# Substitutions in a minibinder against a Haloarculaceae nuclease

The target is a nuclease from Haloarculaceae.

Target sequence: MVFVALLTVLAGCSGAPEPGSAGPLPTGTANGSVPDGTTHEVTVVSVADGDTVDVRFANGTTDTVRLLGIDTPEVHVEVDPSQYEGFDDTEGVRSCLRAAGEDASGVVADRVDGETVTLAMDPESDGRGGYGRILGYLVHDGTNLNLALVEAGHARVYDSEFTLRSTFDSAEADARATDRGLWACG

Starting minibinder: PNPNREYTPEQEAELARLMARNIELWAQSFAVRQSDRSEAEKLALLAPLYRQVEATYEKIDAVYNQ

Folding the sequences together gives this model.
């Protein structure tokens, strides 16, 4: 997998960490697969951050969706570097992860804000998590956005039960191995 | 939650109440995001709502682990 032809080879950076550069999310050719299950066509009416959006259903009701299986760095509250295996809890790492979270929020907003997308449910998920948000995948232009964010290094895999877990783990491993996005922070 | 675990009727009622609280907090968060406030004002209003969501989840998690 060669996602980083334009990524700088800054292996062994000695300065304060910064997130790796990532281009726009892939269009049209990324793996858009979701498990068999219920789908809804929804409109994204706001983007709260890189893993949370508000949607409007065809019947006019609104709700909040958390992108299933992923976690983008925090932008509304203090980031916690201990959520990232092997990351030190330093001010530099916290600043880097905050910037990575802002990058993730920006690319999600650029891709889907105001757009109609498919909300796909996962049969191994409860439908809402303990935080009260709908858990699901967003599919836009044939791209599974949840997976694309992991592939790009905008999100870590969140440890939970969902059908695509092994695919997401592999995508994260690749992003880690190439210091993509947030993985350059550690 | 553990799908194989049985909860008492009292635990089920408490989980439902706490979940309804979090759903309401997300609705309030959406209203803030849709307001015509500045980004700084929105951040100031959203942070405590998100902290309340977290506090409510800690209670939900505690019921799961009783």
């Amino acid at each position: 997998m060669v996602f980083v032809a334009l990524l700088t080879v800054l292996a062994g950076c000695s300065g304060a960490p910064e997130p790796g550069s990532a281009g726009p999310l892939p269009t049209g050719t990324a793996n858009g697969s979701v498990p068999d299950g219920t789908t809804h066509e929804v409109t994204v009416v706001s983007v709260a951050d890189g893993d949370t959006v508000d949607v409007r259903f065809a019947n006019g009701t609104t709700d909040t969706v958390r992108l299933l299986g992923i976690d983008t760095p925090e932008v509304h509250v203090e980031v916690d570097p201990s959520q990232y295996e092997g990351f030190d809890d330093t001010e530099g790492v916290r600043s880097c992860l905050r910037a990575a979270g802002e990058d993730a929020s920006g690319v999600v907003a650029d891709r889907v804000d105001g757009e109609t997308v498919t909300l796909a449910m996962d049969p191994e998920s409860d439908g809402r998590g303990g935080y009260g948000r709908i858990l699901g995948y967003l599919v836009h232009d044939g791209t599974n956005l949840n997976l694309a964010l992991v592939e790009a290094g905008h999100a870590r895999v969140y440890d939970s039960e969902f059908t695509l877990r092994s695919t997401f783990d592999s995508a994260e491993a690749d992003a880690r191995a190439t210091d993509r996005g947030l993985w350059a922070c550690g | 939650p553990n799908p194989n675990r049985e909860y008492t009727p009292e635990q089920e009622a408490e989980l439902a109440r706490l979940m309804a609280r979090n759903i309401e907090l997300w609705a309030q968060s959406f209203a803030v995001r849709q307001s015509d406030r500045s980004e700084a004002e929105k951040l100031a209003l959203l942070a405590p709502l998100y902290r309340q969501v977290e506090a409510t989840y800690e209670k939900i998690d505690a019921v799961y682990n009783q």

All structures and outcomes here are computed, not measured.

## F30Y+Q34Y

In the binder's first helix, F30 rests against target V45, D54 and T62, while Q34 grazes target V45 and S46. With F30Y+Q34Y, the variant is predicted to bind far more loosely than the starting design, which remains the current lead.

No reliable binding mode emerges. The larger side chains may crowd the target's strands, but either substitution could be responsible.

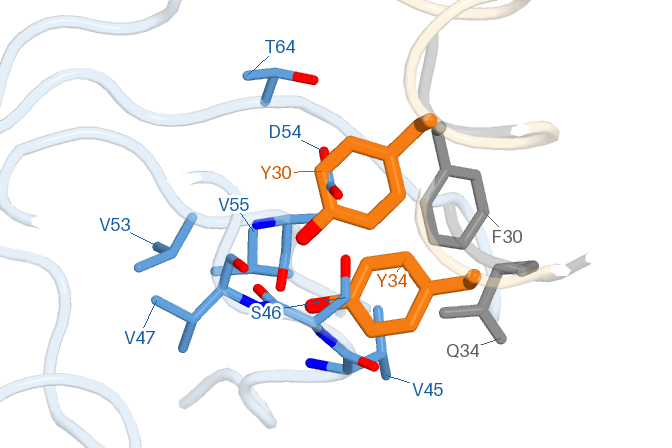
F30Y+Q34Y overlaid on the earlier pose near target V45, S46 and D54, with old side chains gray, new ones orange and target residues blue. The close-ups each come from a single predicted structure, whose polar contacts are dashed; only those that persist from model to model count as bonds in the text.

## M19N+W26Y

Binder M19 touches target G130, while binder W26 lies against target T64, G132 and R133 and hydrogen-bonds to the Y131 backbone. Here is the prediction for M19N+W26Y: binding is about flat, so the current lead stays.

The binder sits differently, with N19 hydrogen-bonded to the backbone of target T62 and Y26 against target A48 and H76. The new contacts may offset those lost.

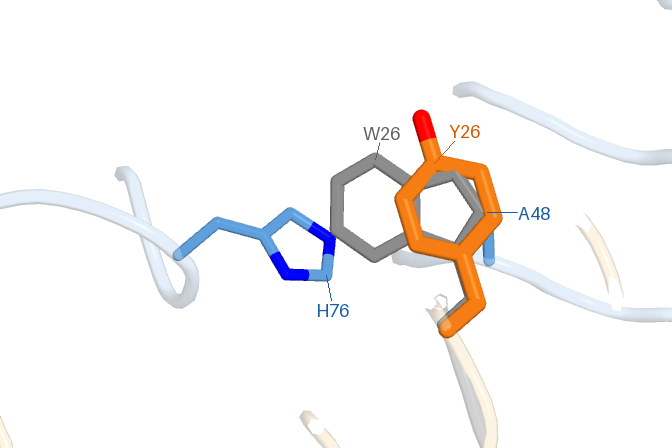
W26Y beside target A48 and H76, with the old binder overlaid on the new pose.

## F30H+V53I

Binder F30 covers target V45, D54 and T62, and V53, in the second helix, meets target Y131. The predicted outcome of F30H+V53I is a large loss of binding, and the pair is dropped.

The variant cannot be placed with confidence. Histidine may be too polar to replace phenylalanine here, although its effect cannot be separated from that of V53I.

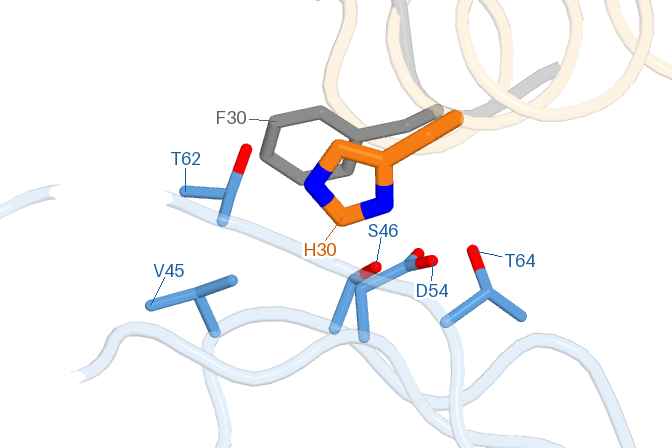
F30H overlaid on the earlier pose near target V45, D54 and T62.

## A47N+Y57W

In the binder's second helix, A47 brushes target H76, and Y57 lies against target G130 and Y131. Should A47N+Y57W be made, recognition of the target is expected to deteriorate sharply, so neither is kept.

Binder N47 makes no lasting contact, W57 keeps the tyrosine's partners, and N22 gains a hydrogen bond to the backbone of target G130. These contacts do not explain so large a loss.

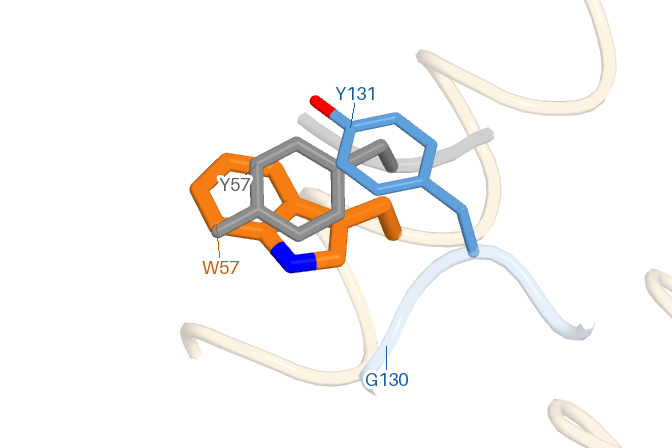
Y57W beside target G130 and Y131.

## A27Q+Q66R

Neither A27, in the binder's first helix, nor Q66, at its C-terminus, touches the target consistently. A27Q+Q66R yields a variant predicted to bind more tightly, and it becomes the current lead.

Binder Q27 hydrogen-bonds to both the backbone and side chain of target T62, while R66 has no regular partner. Glutamine's reach and amide group plausibly recruit polar atoms that alanine cannot, though the substitution is not tested alone.

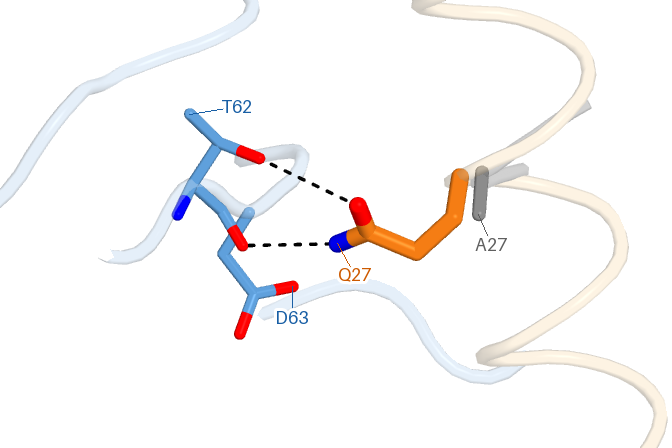
A27Q beside target T62 and D63.

## M19H+I60E

Binder M19 rests on target G130, which binder I60 only skims. The computed call for M19H+I60E is that binding is far down, leaving the current lead in place.

No convincing pose is found. Glycine has no side chain to pair with a charge, so E60 may shed water without compensation, but H19 could also contribute.

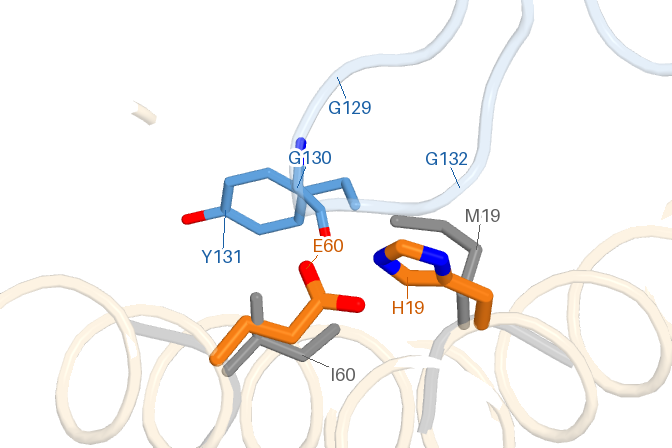
M19H+I60E overlaid on the earlier pose along target G129 to G132.

## E54Q

Binder E54, in the second helix, leans on target Y131 and hydrogen-bonds to it. The modelled outcome of E54Q is a loss of binding, so glutamate stays.

Q54 still hydrogen-bonds to target Y131, but the packing is gone and the binder sits differently. Glutamate's charge may favor the earlier arrangement; preserving the hydrogen bond is evidently not enough.

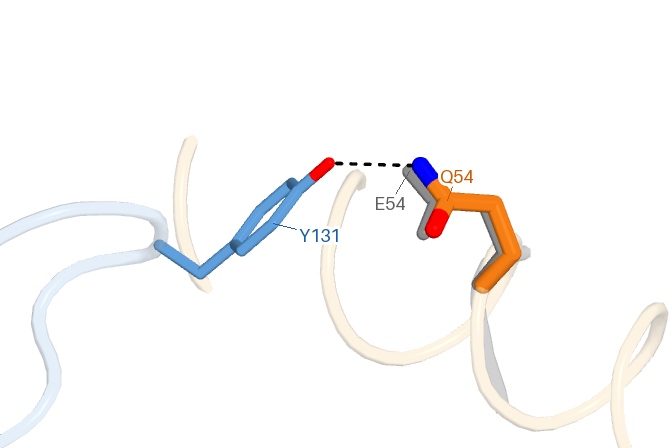
E54Q beside target Y131, with the old binder overlaid on the new pose.

## W26F

Binder W26 spans target T64, G132 and R133 and hydrogen-bonds to the Y131 backbone. Should W26F be made, recognition is predicted to continue essentially unaltered, and the current lead keeps tryptophan.

Like tyrosine before it, F26 meets target A48 and H76 in a different pose. A smaller aromatic ring seems to support an alternative fit, so similar outcomes need not mean similar structures.

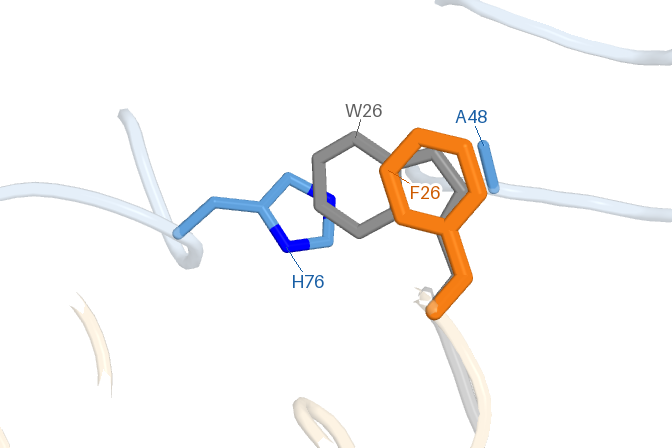
W26F beside target A48 and H76, with the old binder overlaid on the new pose.

## M19I+F30I

Binder M19 contacts the target's loop at G130, and binder F30 contacts its strands at V45, D54 and T62. The M19I+F30I variant is a tighter predicted binder than the current lead and takes its place.

I19 only grazes target G130 and G132. I30 keeps target D54 and T62 and trades V45 for D63, while binder Q34 settles against V45. A compact, branched hydrophobe may fit the strands better than a ring, although the gain belongs to the pair.

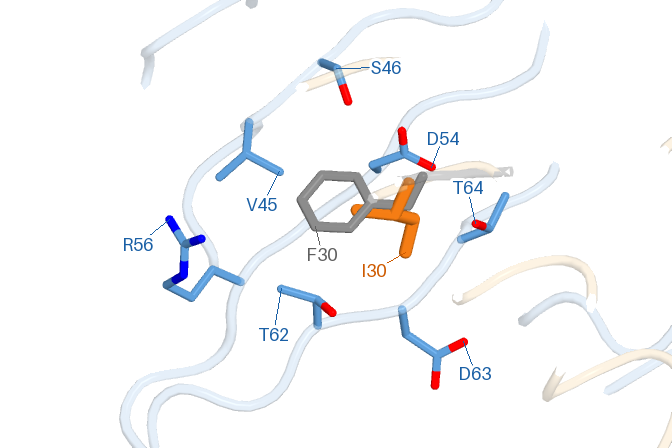
F30I among target V45, D54, T62 and D63.

## I30R+I60P

Binder I30 sits on target D54, T62 and D63, and binder I60 now rests on target G130. Here is the prediction for I30R+I60P: binding is steeply down, and both isoleucines stay.

R30 adds a salt bridge to target D63 and a hydrogen bond to T64, but P60 loses its hold and the pose shifts. Binder W26 and Q27 lose hydrogen bonds to the target's backbone, and binder I23 leaves target R128. Proline may distort the second helix, or arginine may displace the first; an attractive salt bridge does not guarantee a better interface.

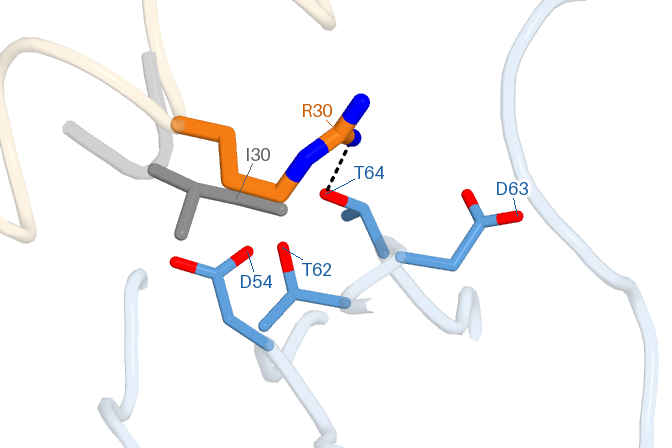
I30R among target D54, T62, D63 and T64.

## Y50I

Binder Y50, in the second helix, lies against target H76. The expected outcome of Y50I is a large loss of binding, so tyrosine is retained.

I50 touches target H76 and V77, but in a different pose. The flat ring probably suits the histidine in a way that a branched side chain cannot reproduce.

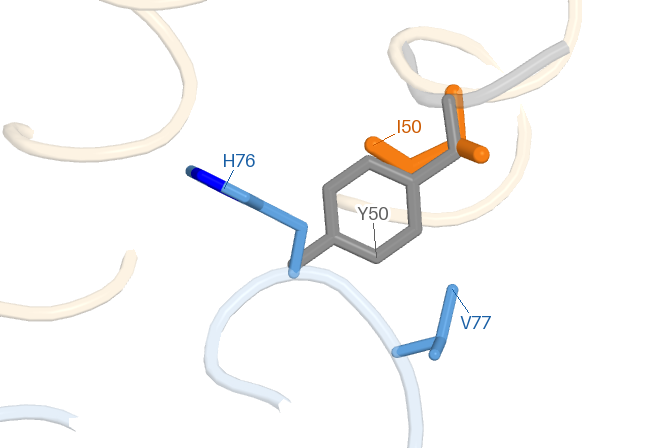
Y50I beside target H76 and V77, with the old binder overlaid on the new pose.

## Y57I

Binder Y57 presses against target G130 and Y131. Should Y57I be made, recognition is predicted to deteriorate greatly, and the current lead stands.

The binder repositions, putting I57 against target A48 and R133. Together with the earlier tryptophan variant, this suggests that the loop prefers tyrosine's shape or hydroxyl to hydrophobic bulk alone.

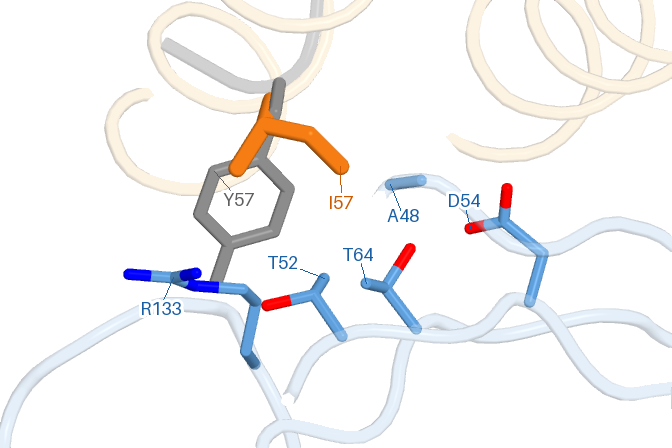
Y57I near target A48 and R133, with the old binder overlaid on the new pose.

## N22D

Binder N22, in the first helix, touches target Y131. With N22D, the variant is predicted to bind more tightly and becomes the current lead.

D22 nestles against target G132 and hydrogen-bonds to its backbone. Binder P1 now reaches target G129, and binder I19 settles on target G130 and Y131. In exchange, target Y131 loses its hydrogen bonds with binder W26 and E54 and its contact with binder V53. A carboxylate is a good acceptor for a backbone NH, which may seat this glycine-rich loop well enough to outweigh those losses.

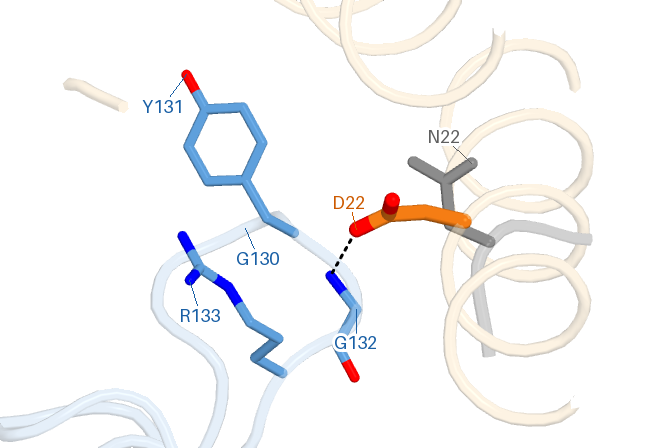
N22D along target G130 to R133.

## I19V+I60L

Binder I19 contacts target G130 and Y131, and binder I60 now also meets Y131. The computed call for I19V+I60L is that binding is roughly flat, so the pair is not carried forward.

V19 only brushes target G130 to G132, while L60 keeps the contact with Y131. Both positions appear to tolerate modest changes in aliphatic shape.

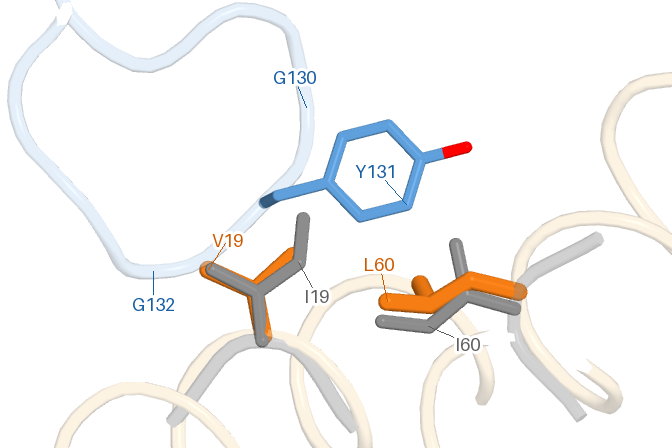
I19V+I60L beside target G130, Y131 and G132.

## I30N

Binder I30 lies across target D54, T62 and D63. The predicted outcome of I30N is a severe loss of binding, and the variant is discarded.

No dependable pose remains. Although these target residues are polar, their carbon atoms seem to favor a nonpolar partner. That reading also fits the variants with tyrosine, histidine or arginine here.

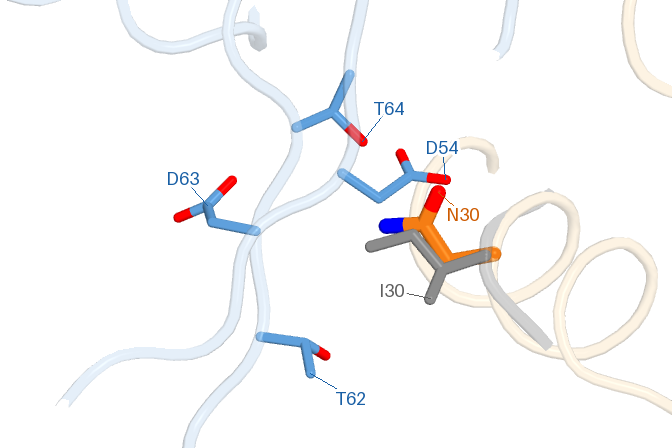
I30N overlaid on the earlier pose near target D54, T62 and D63.

## R33K+Y64V

Binder R33 touches target S46 and A48 and forms a salt bridge with D54. Binder Y64 lies against target G130 and Y131 and hydrogen-bonds to the G130 backbone. Should R33K+Y64V be made, recognition is expected to deteriorate drastically, so neither is adopted.

The variant has no trustworthy placement. Lysine keeps the charge but lacks arginine's broad hydrogen-bonding group, and valine lacks tyrosine's ring and hydroxyl. Either loss could explain the result.

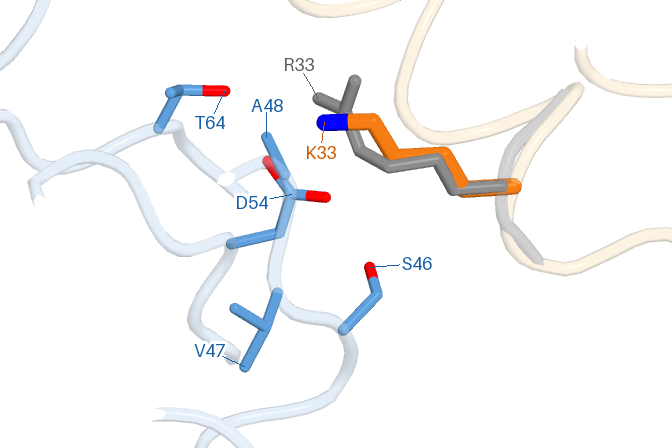
R33K overlaid on the earlier pose near target S46, A48 and D54.

## The final design: M19I+N22D+A27Q+F30I+Q66R

The best design overall has a confidently modelled interface and is predicted to bind far better than the starting minibinder.

Final sequence: PNPNREYTPEQEAELARLIARDIELWQQSIAVRQSDRSEAEKLALLAPLYRQVEATYEKIDAVYNR

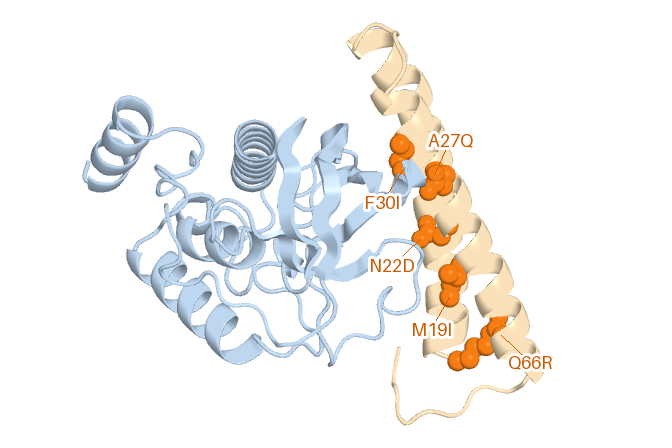
The final complex, with the target pale blue, the binder pale orange and side chains that differ from the start as orange spheres.

## What this target wants from a binder

Against the target's strands, the predictions favor a nonpolar side chain at binder position 30, with isoleucine in the best design. Nearby, they favor Q27 reaching the backbone of target T62 and R33 pairing with target D54, though both rest on paired substitutions. Binder position 26 accepts phenylalanine or tyrosine in place of tryptophan, with a changed pose.

Against the target's loops, they favor binder D22 for the backbone of target G132, Y50 for target H76, and Y57 and Y64 around target Y131. Glutamate is preferred to glutamine at binder position 54, and aliphatic side chains serve well at 19 and 60.

The predictions argue against polar side chains at binder position 30 and against trading the interface tyrosines for branched aliphatic residues. With less certainty, since each comes paired with another substitution, they also disfavor lysine at 33, tryptophan at 57, and glutamate or proline at 60.